The target is the biotin carboxyl carrier protein of acetyl-CoA carboxylase, from Pseudomonadota.

Target sequence: MDLVKIKSLVDLVSESTITELEITEGEEKIKIVKSSNPSNQSIIPTALNSEVVLSGHDSAVKNIDNSYVVKAPMVGTFYRSSSPGASPFVHVGQAVKEGDTLCIIEAMKLLNEIESEKTGIIKEILVENGAPIEYGQHLFIID

Starting binder: SRIAMLVFRIYAYEFLYRIADRNMEYDKANGGKYTKDYEDLLKEIQAKGKKAIKELYKEEKRAAQ

Co-folded model of the target and the binder:
Amino acid sequence: MDLVKIKSLVDLVSESTITELEITEGEEKIKIVKSSNPSNQSIIPTALNSEVVLSGHDSAVKNIDNSYVVKAPMVGTFYRSSSPGASPFVHVGQAVKEGDTLCIIEAMKLLNEIESEKTGIIKEILVENGAPIEYGQHLFIID
Amino acid sequence: SRIAMLVFRIYAYEFLYRIADRNMEYDKANGGKYTKDYEDLLKEIQAKGKKAIKELYKEEKRAAQ
């Protein structure tokens, strides 16, 4: 795939509302898909989101389970610290507050700090430093 | 949905970034005729990706209210 095609695909993606792309070039096939079926138990489907947090959704989110699962907001590489050799942002058993940085996800060589949405204690760290991750992958459990 | 579109864009930008970066390394090894053009494309993808990431974060916060 050459420079001109890559540029055309970047433009296509940025100018459209598509959620999947399949390219066949000669005998080679390239498929870029992240959404399989939007009604397939998406956590925040638009239909439930007339109050996103509407009662049905709320019962799942507001259930008495004390655990909160931090999910990856984007694809990339998971890092526990700001740089090689730096101390990890958090450890198992550490208290965190809403807004505290938990990790970094790198994509396109951009470093995105992931902040806690809940105050609590880090119960588990589910991903190893430097591991590839996908959108929606479970990263932390906070009690 | 808008969230699904933004998730796809970020995934597509990451994929296209990796291809362009690989192609730039090949170009450098073969005379470097297009290296500047690849560098400019990589920066463009980063800018679009950063914007999409910010928008996704905002959309997810709004949806969670």

All structures and effects on binding below are computed predictions, plausible at best, and none has been measured.

## Variant 1: F8I, Q46L

Binder F8, in helix 1, rests against target V13, I18 to L21, and I32. Binder Q46, in helix 2, hydrogen-bonds to the target's M108 backbone. The variant ranks worse than the starting binder, which remains the parent sequence. Isoleucine reaches only target I18, T19 and I32. Leucine's side chain cannot make the hydrogen bond, which may contribute.

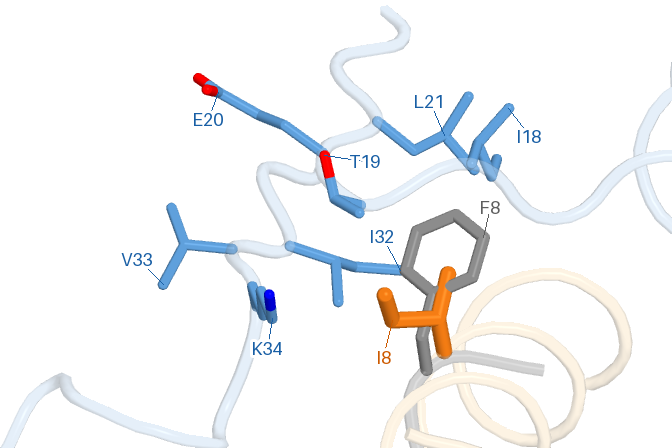
F8I, with the old side chain gray, the new one orange, and target residues including I18, T19 and I32 blue. Each close-up shows one of several predicted models, with close polar atoms joined by dashes; the text follows the consensus of the predictions, so the two can differ.

## Variant 2: F8E, D37F

Binder F8 becomes acidic, and D37, a helix 2 residue touching target L3, becomes aromatic. The result scores about level with the parent sequence, which is kept. Glutamate touches only target I32, while phenylalanine stays on target L3. New packing of binder F15 against target I23 and E28 might offset the losses.

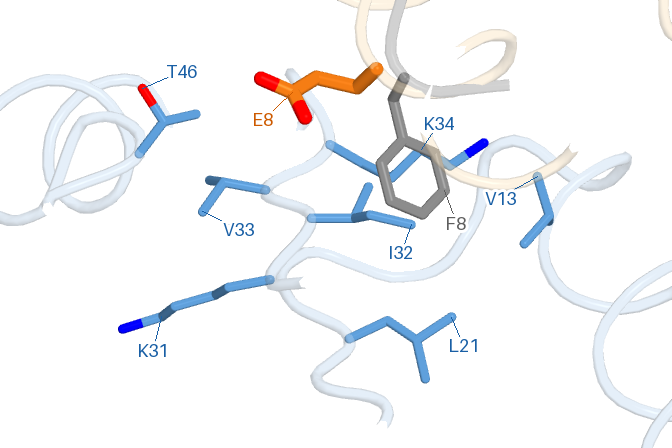
F8E beside target V13, L21 and I32.

## Variant 3: A4E, D37Y

Binder A4, early in helix 1, grazes target T19, and binder D37 lies against target L3. This pair is inferior by the score and is dropped. The binder shifts: glutamate finds no stable partner, tyrosine only brushes target V4, and binder F8 leaves target I18 and T19. The displacement is a plausible cause.

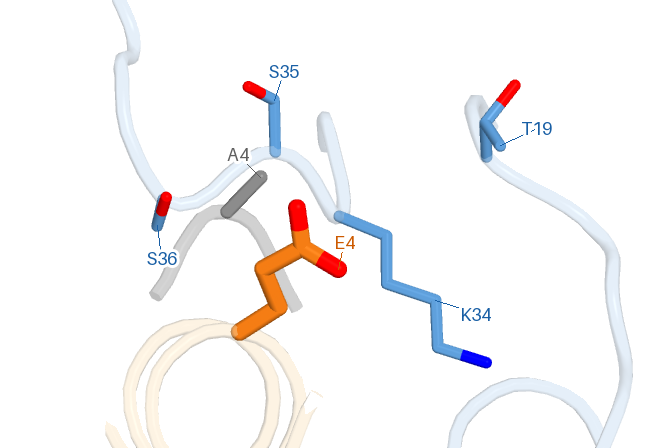
A4E near target T19, K34 and S36.

## Variant 4: E14M, L16M

In helix 1, binder E14 touches target A107 and hydrogen-bonds to the M108 backbone, while binder L16 meets target I6, L9 and V10. The mutations are expected to reduce affinity and are not kept. Binder M14 packs against target V75, A107 and M108 without the hydrogen bond, and binder M16 trades target I6 for V13. The new packing probably fails to repay these losses.

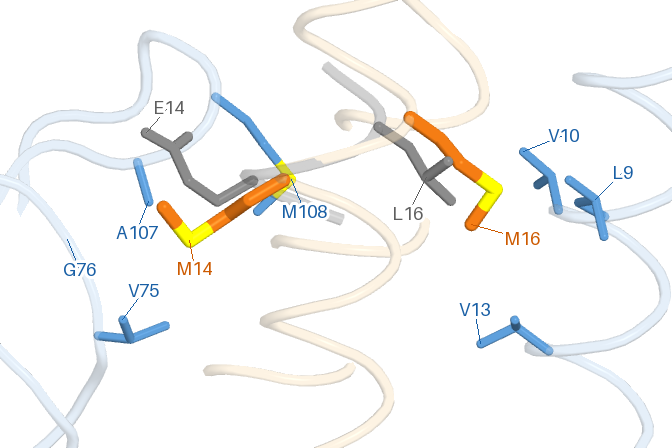
L16M and E14M with target L9, V10, V13, V75, A107 and M108.

## Variant 5: V7F, E44K

Binder V7 (helix 1) touches target Y135. Binder E44 (helix 2) forms a salt bridge with target K7, close to the like-charged D11. The variant scores below the parent sequence and is discarded. Phenylalanine stays on target Y135, and lysine pairs with target D11 instead. The original bridge may be worth more, or position 7 may dislike bulk.

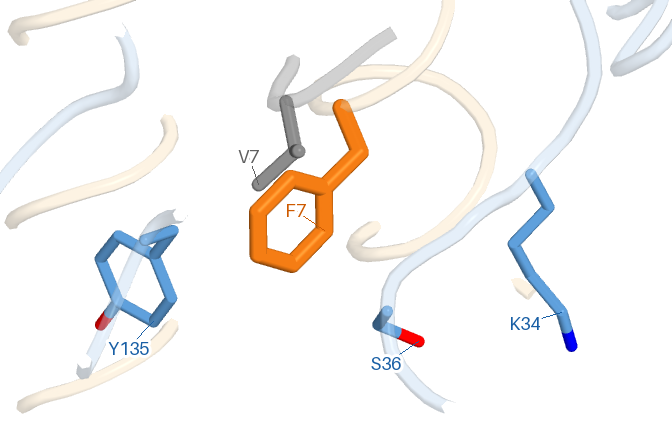
V7F with target K34, S36 and Y135.

## Variant 6: Y13R, I45V

Binder Y13 (helix 1) contacts target V13, S14 and M108, and binder I45 (helix 2) contacts target V10 and M108. This combination ranks far worse and is dropped. No reliable binding pose emerges, so new contacts cannot be assigned. Adding charge while trimming a hydrophobic side chain may disrupt this largely nonpolar patch.

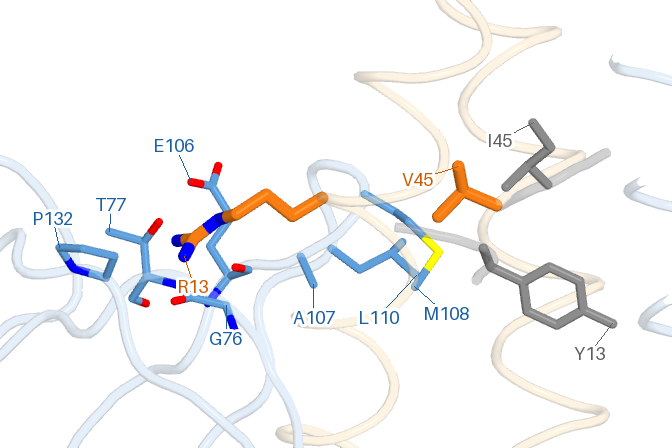
Y13R and I45V laid onto the parent's pose, near target A107, M108 and L110.

## Variant 7: I10L, Q65L

Binder I10, in helix 1, skims target M74, V75 and M108, while the binder's terminal Q65 has no lasting contact. Predicted affinity is essentially unchanged, and the parent sequence stays. Leucine 10 skims the same residues and the terminus remains free, suggesting that neither swap matters much to the interface.

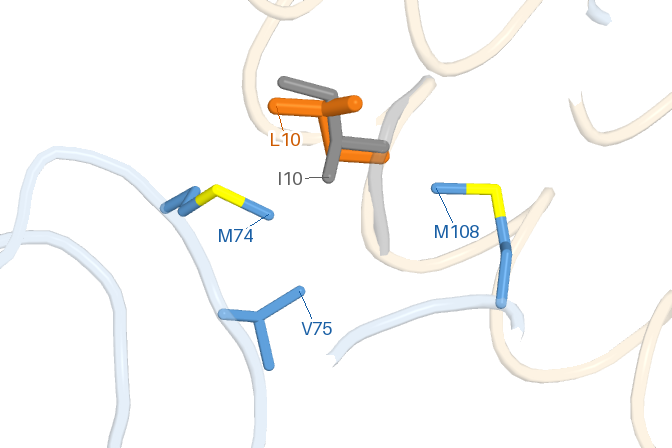
I10L beside target M74, V75 and M108.

## Variant 8: N23V, Q65M

Binder N23, in helix 1, hydrogen-bonds to the target's M1 backbone and is mutated along with the free terminus. The variant ranks about the same and is not adopted. Valine only brushes target M1 and I6. The lost bond may be minor, or offset by a new one from binder Y38 to the target's L3 backbone.

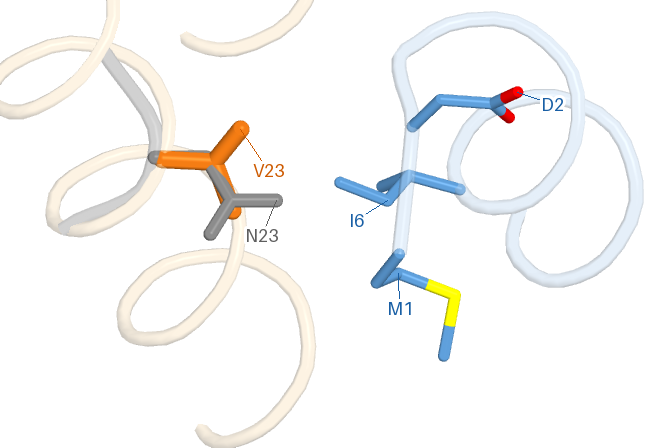
N23V near target M1, D2 and I6.

## Variant 9: N23H, Q65E

Histidine replaces binder N23 beside target M1, and the terminal side chain becomes acidic. By the score this is roughly a tie, so the parent sequence stands. Histidine keeps the backbone hydrogen bond and adds one to target E25. Such polar bonds may gain little because they compete with water.

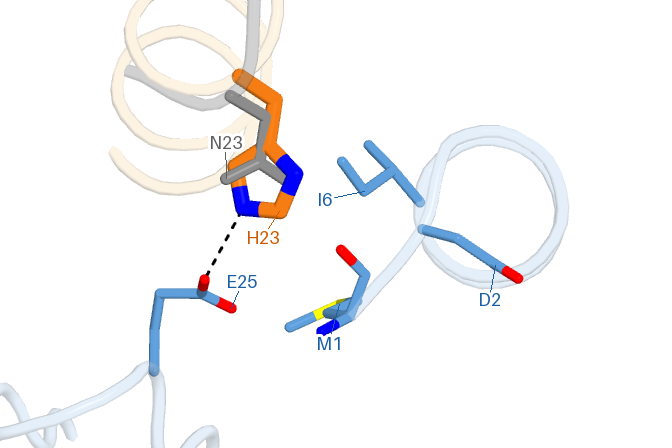
N23H with target M1, I6 and E25.

## Variant 10: F8M, K51I

Binder F8 covers the patch around target V13, I18, L21 and I32, whereas binder K51, in helix 2, has no stable target contact. The variant ranks better and becomes the parent sequence. Methionine retains those hydrophobic partners, and isoleucine stays off the target. Binder Y11 gains a hydrogen bond to target E134 and packing against Y135. A flexible side chain may help helix 1 settle, though neither mutation is tested alone.

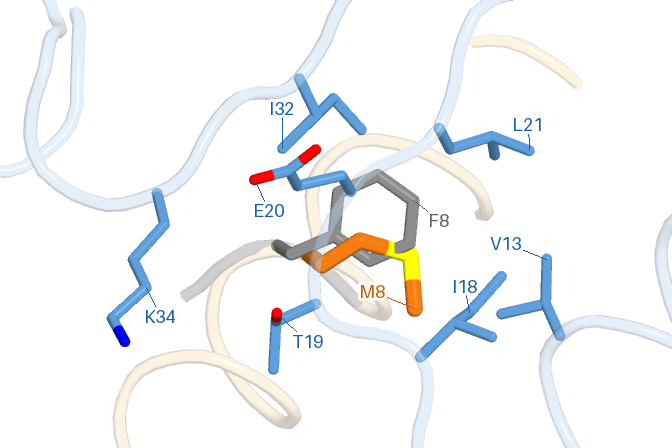
F8M among target V13, I18, T19, L21 and I32.

## Variant 11: Y17L, E44W

Binder Y17 (helix 1) lies against target M108 and K109, and binder E44 pairs with target K7. These mutations are expected to reduce affinity greatly and are discarded. Leucine keeps tyrosine's partners, while tryptophan covers target K7, V10 and D11 without a salt bridge. Losing that bridge, along with packing by binder A4, M5 and M8, may explain the drop.

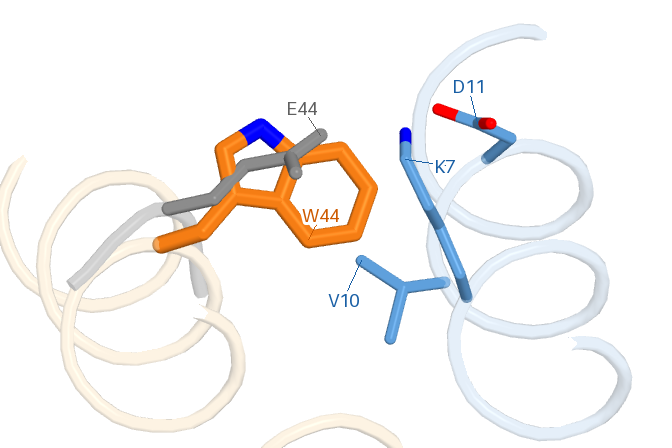
E44W with target K7, V10 and D11.

## Variant 12: R9K, I53N

Binder R9 (helix 1) hydrogen-bonds to the backbone of target V13, S14 and S16. Binder I53 (helix 2) touches target M74 and N112. The variant scores far below the parent sequence, which is retained. Lysine bonds only to target S14, and asparagine keeps only target M74. Arginine's branched head probably suits the carbonyls at the end of the target helix better, although I53N may share the blame.

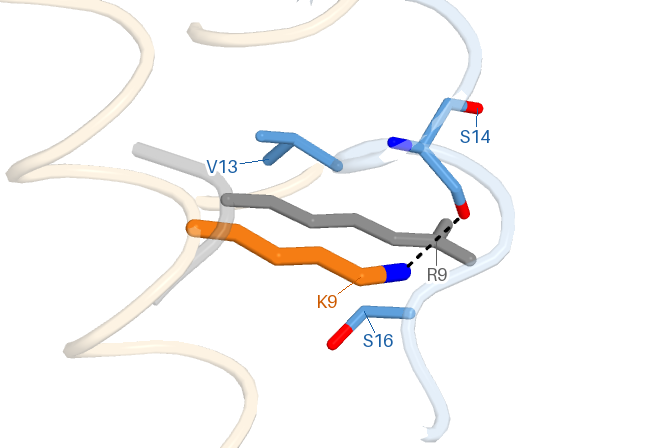
R9K beside target V13, S14 and S16.

## Variant 13: V7I, Y13V

Binder V7 sits against target Y135, and binder Y13 spans target V13, S14 and M108. Inferior by the score, this variant is set aside. Isoleucine holds target Y135, but the new valine reaches only target M108. It is probably too short to link the target's helix and loop.

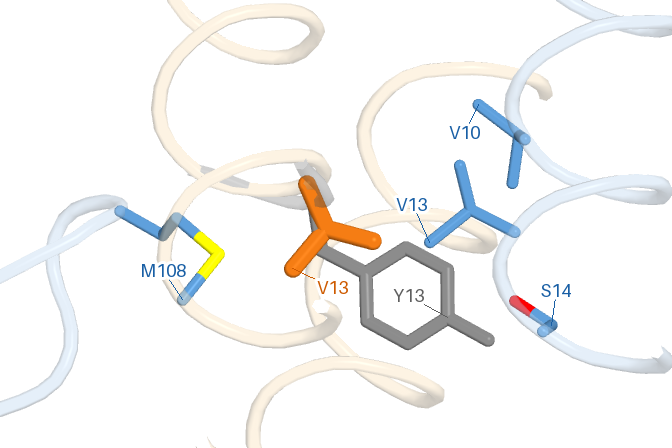
Y13V with target V10, V13, S14 and M108.

## Variant 14: V7A, L41F

Binder V7 shrinks beside target Y135, while binder L41 (helix 2) grows against target L3, I6 and K7. The pair ranks worse and is not kept. Both positions retain their partners, and phenylalanine adds target V10. However, binder A4, M5 and M8 lose contacts, so the changed bulk may unseat the start of helix 1.

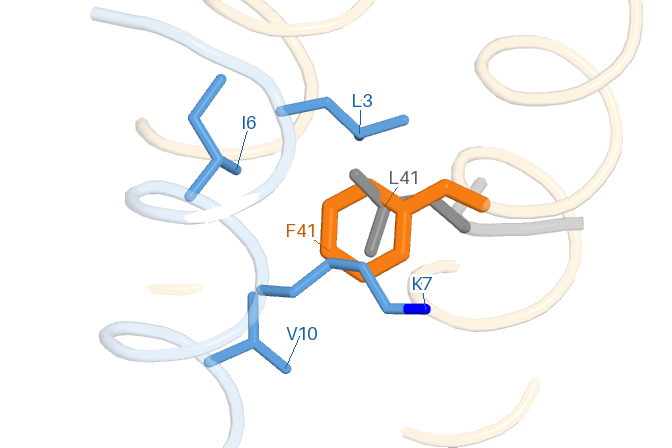
L41F against target L3, I6, K7 and V10.

## Variant 15: F15P, K50Y

Binder F15, within helix 1, lies on target strand residues I23 and E28 to I30. Binder K50, in helix 2, grazes target L110. The variant is far inferior by the score and is dropped. It cannot be placed on the target with confidence. Proline lacks a backbone NH and likely distorts the helix, besides removing the aromatic ring.

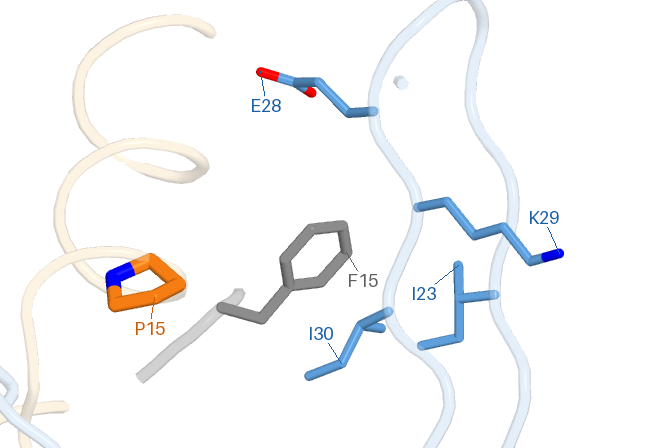
F15P laid onto the parent's pose, with target I23, E28, K29 and I30.

## Variant 16: R22H, G49V

Binder R22 (helix 1) forms a salt bridge with target E28, and binder G49 (helix 2) lightly contacts target M108 and L110. Scoring far below the parent sequence, the variant is rejected. Histidine has no stable contact, valine presses on target L110, and binder M8 leaves target V13 and T19. Both the lost bridge and crowding at position 49 could contribute.

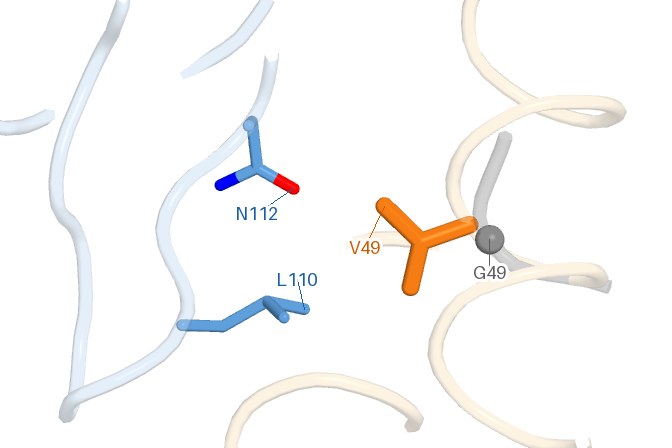
G49V near target L110 and N112, with the old binder laid onto the new pose.

## Variant 17: L16F, Y57L

Binder L16 touches target I6, L9 and V10, while binder Y57, in helix 2, has no consistent partner. Together the mutations are expected to enhance affinity, and both enter the parent sequence. Phenylalanine exchanges target I6 for I23, and leucine reaches target P73. The ring may better fill the space between the target's helix and strand, but either mutation could be responsible.

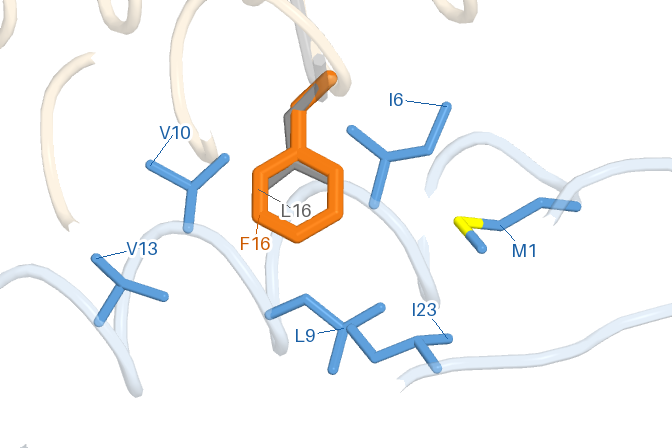
L16F among target I6, L9, V10 and I23.

## Variant 18: F16S, L57E

Binder F16, on target L9, V10 and I23, and binder L57, on target P73, both become polar. This variant ranks worse and is not carried forward. Serine only skims target I6, L9 and V10, and glutamate makes no stable contact. Lost hydrophobic packing is the likely cost.

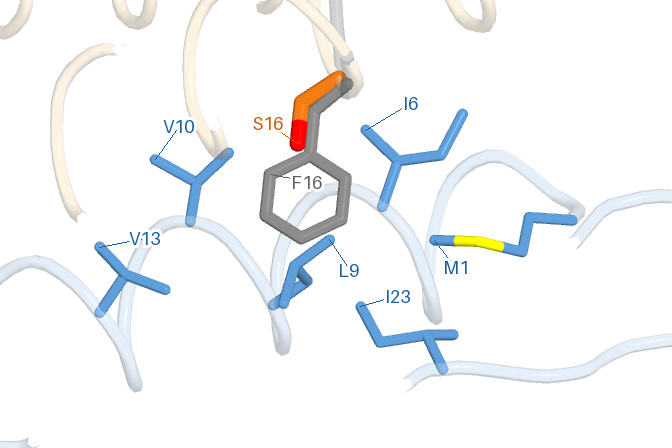
F16S with target I6, L9, V10 and I23.

## The resulting design

The best design is variant 17, which carries F8M, L16F, K51I and Y57L. It ranks far better than the starting binder, and its interface is predicted with confidence.

Final sequence: SRIAMLVMRIYAYEFFYRIADRNMEYDKANGGKYTKDYEDLLKEIQAKGKIAIKELLKEEKRAAQ

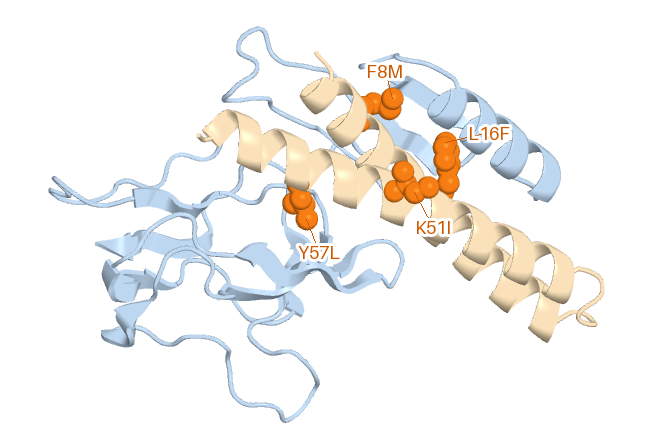
The final complex, with the target pale blue, the binder pale orange and the mutated side chains as orange spheres.

## What the predictions favor

The predictions favor a hydrophobic face on binder helix 1: methionine at 8 against target V13, I18, L21 and I32, phenylalanine at 15 on the strands, and phenylalanine at 16 between helix and strand. Binder Y13 links the target helix to the M108 loop. In helix 2, aliphatic L41 and I45 cover the target helix, and binder L57 meets target P73.

The favored polar contacts are binder R9 to the backbone around target S14, binder E14 and Q46 to the target's M108 backbone, and salt bridges from binder R22 and E44 to target E28 and K7, respectively. Binder positions 10, 23 and 65 tolerate the substitutions tried.

In the binder, the predictions argue against proline within helix 1, a short or charged residue at 13, serine at 16, added bulk at 41 or 49, and replacing V7 or those polar anchors. Because the mutations come in pairs, each single-position preference remains an inference.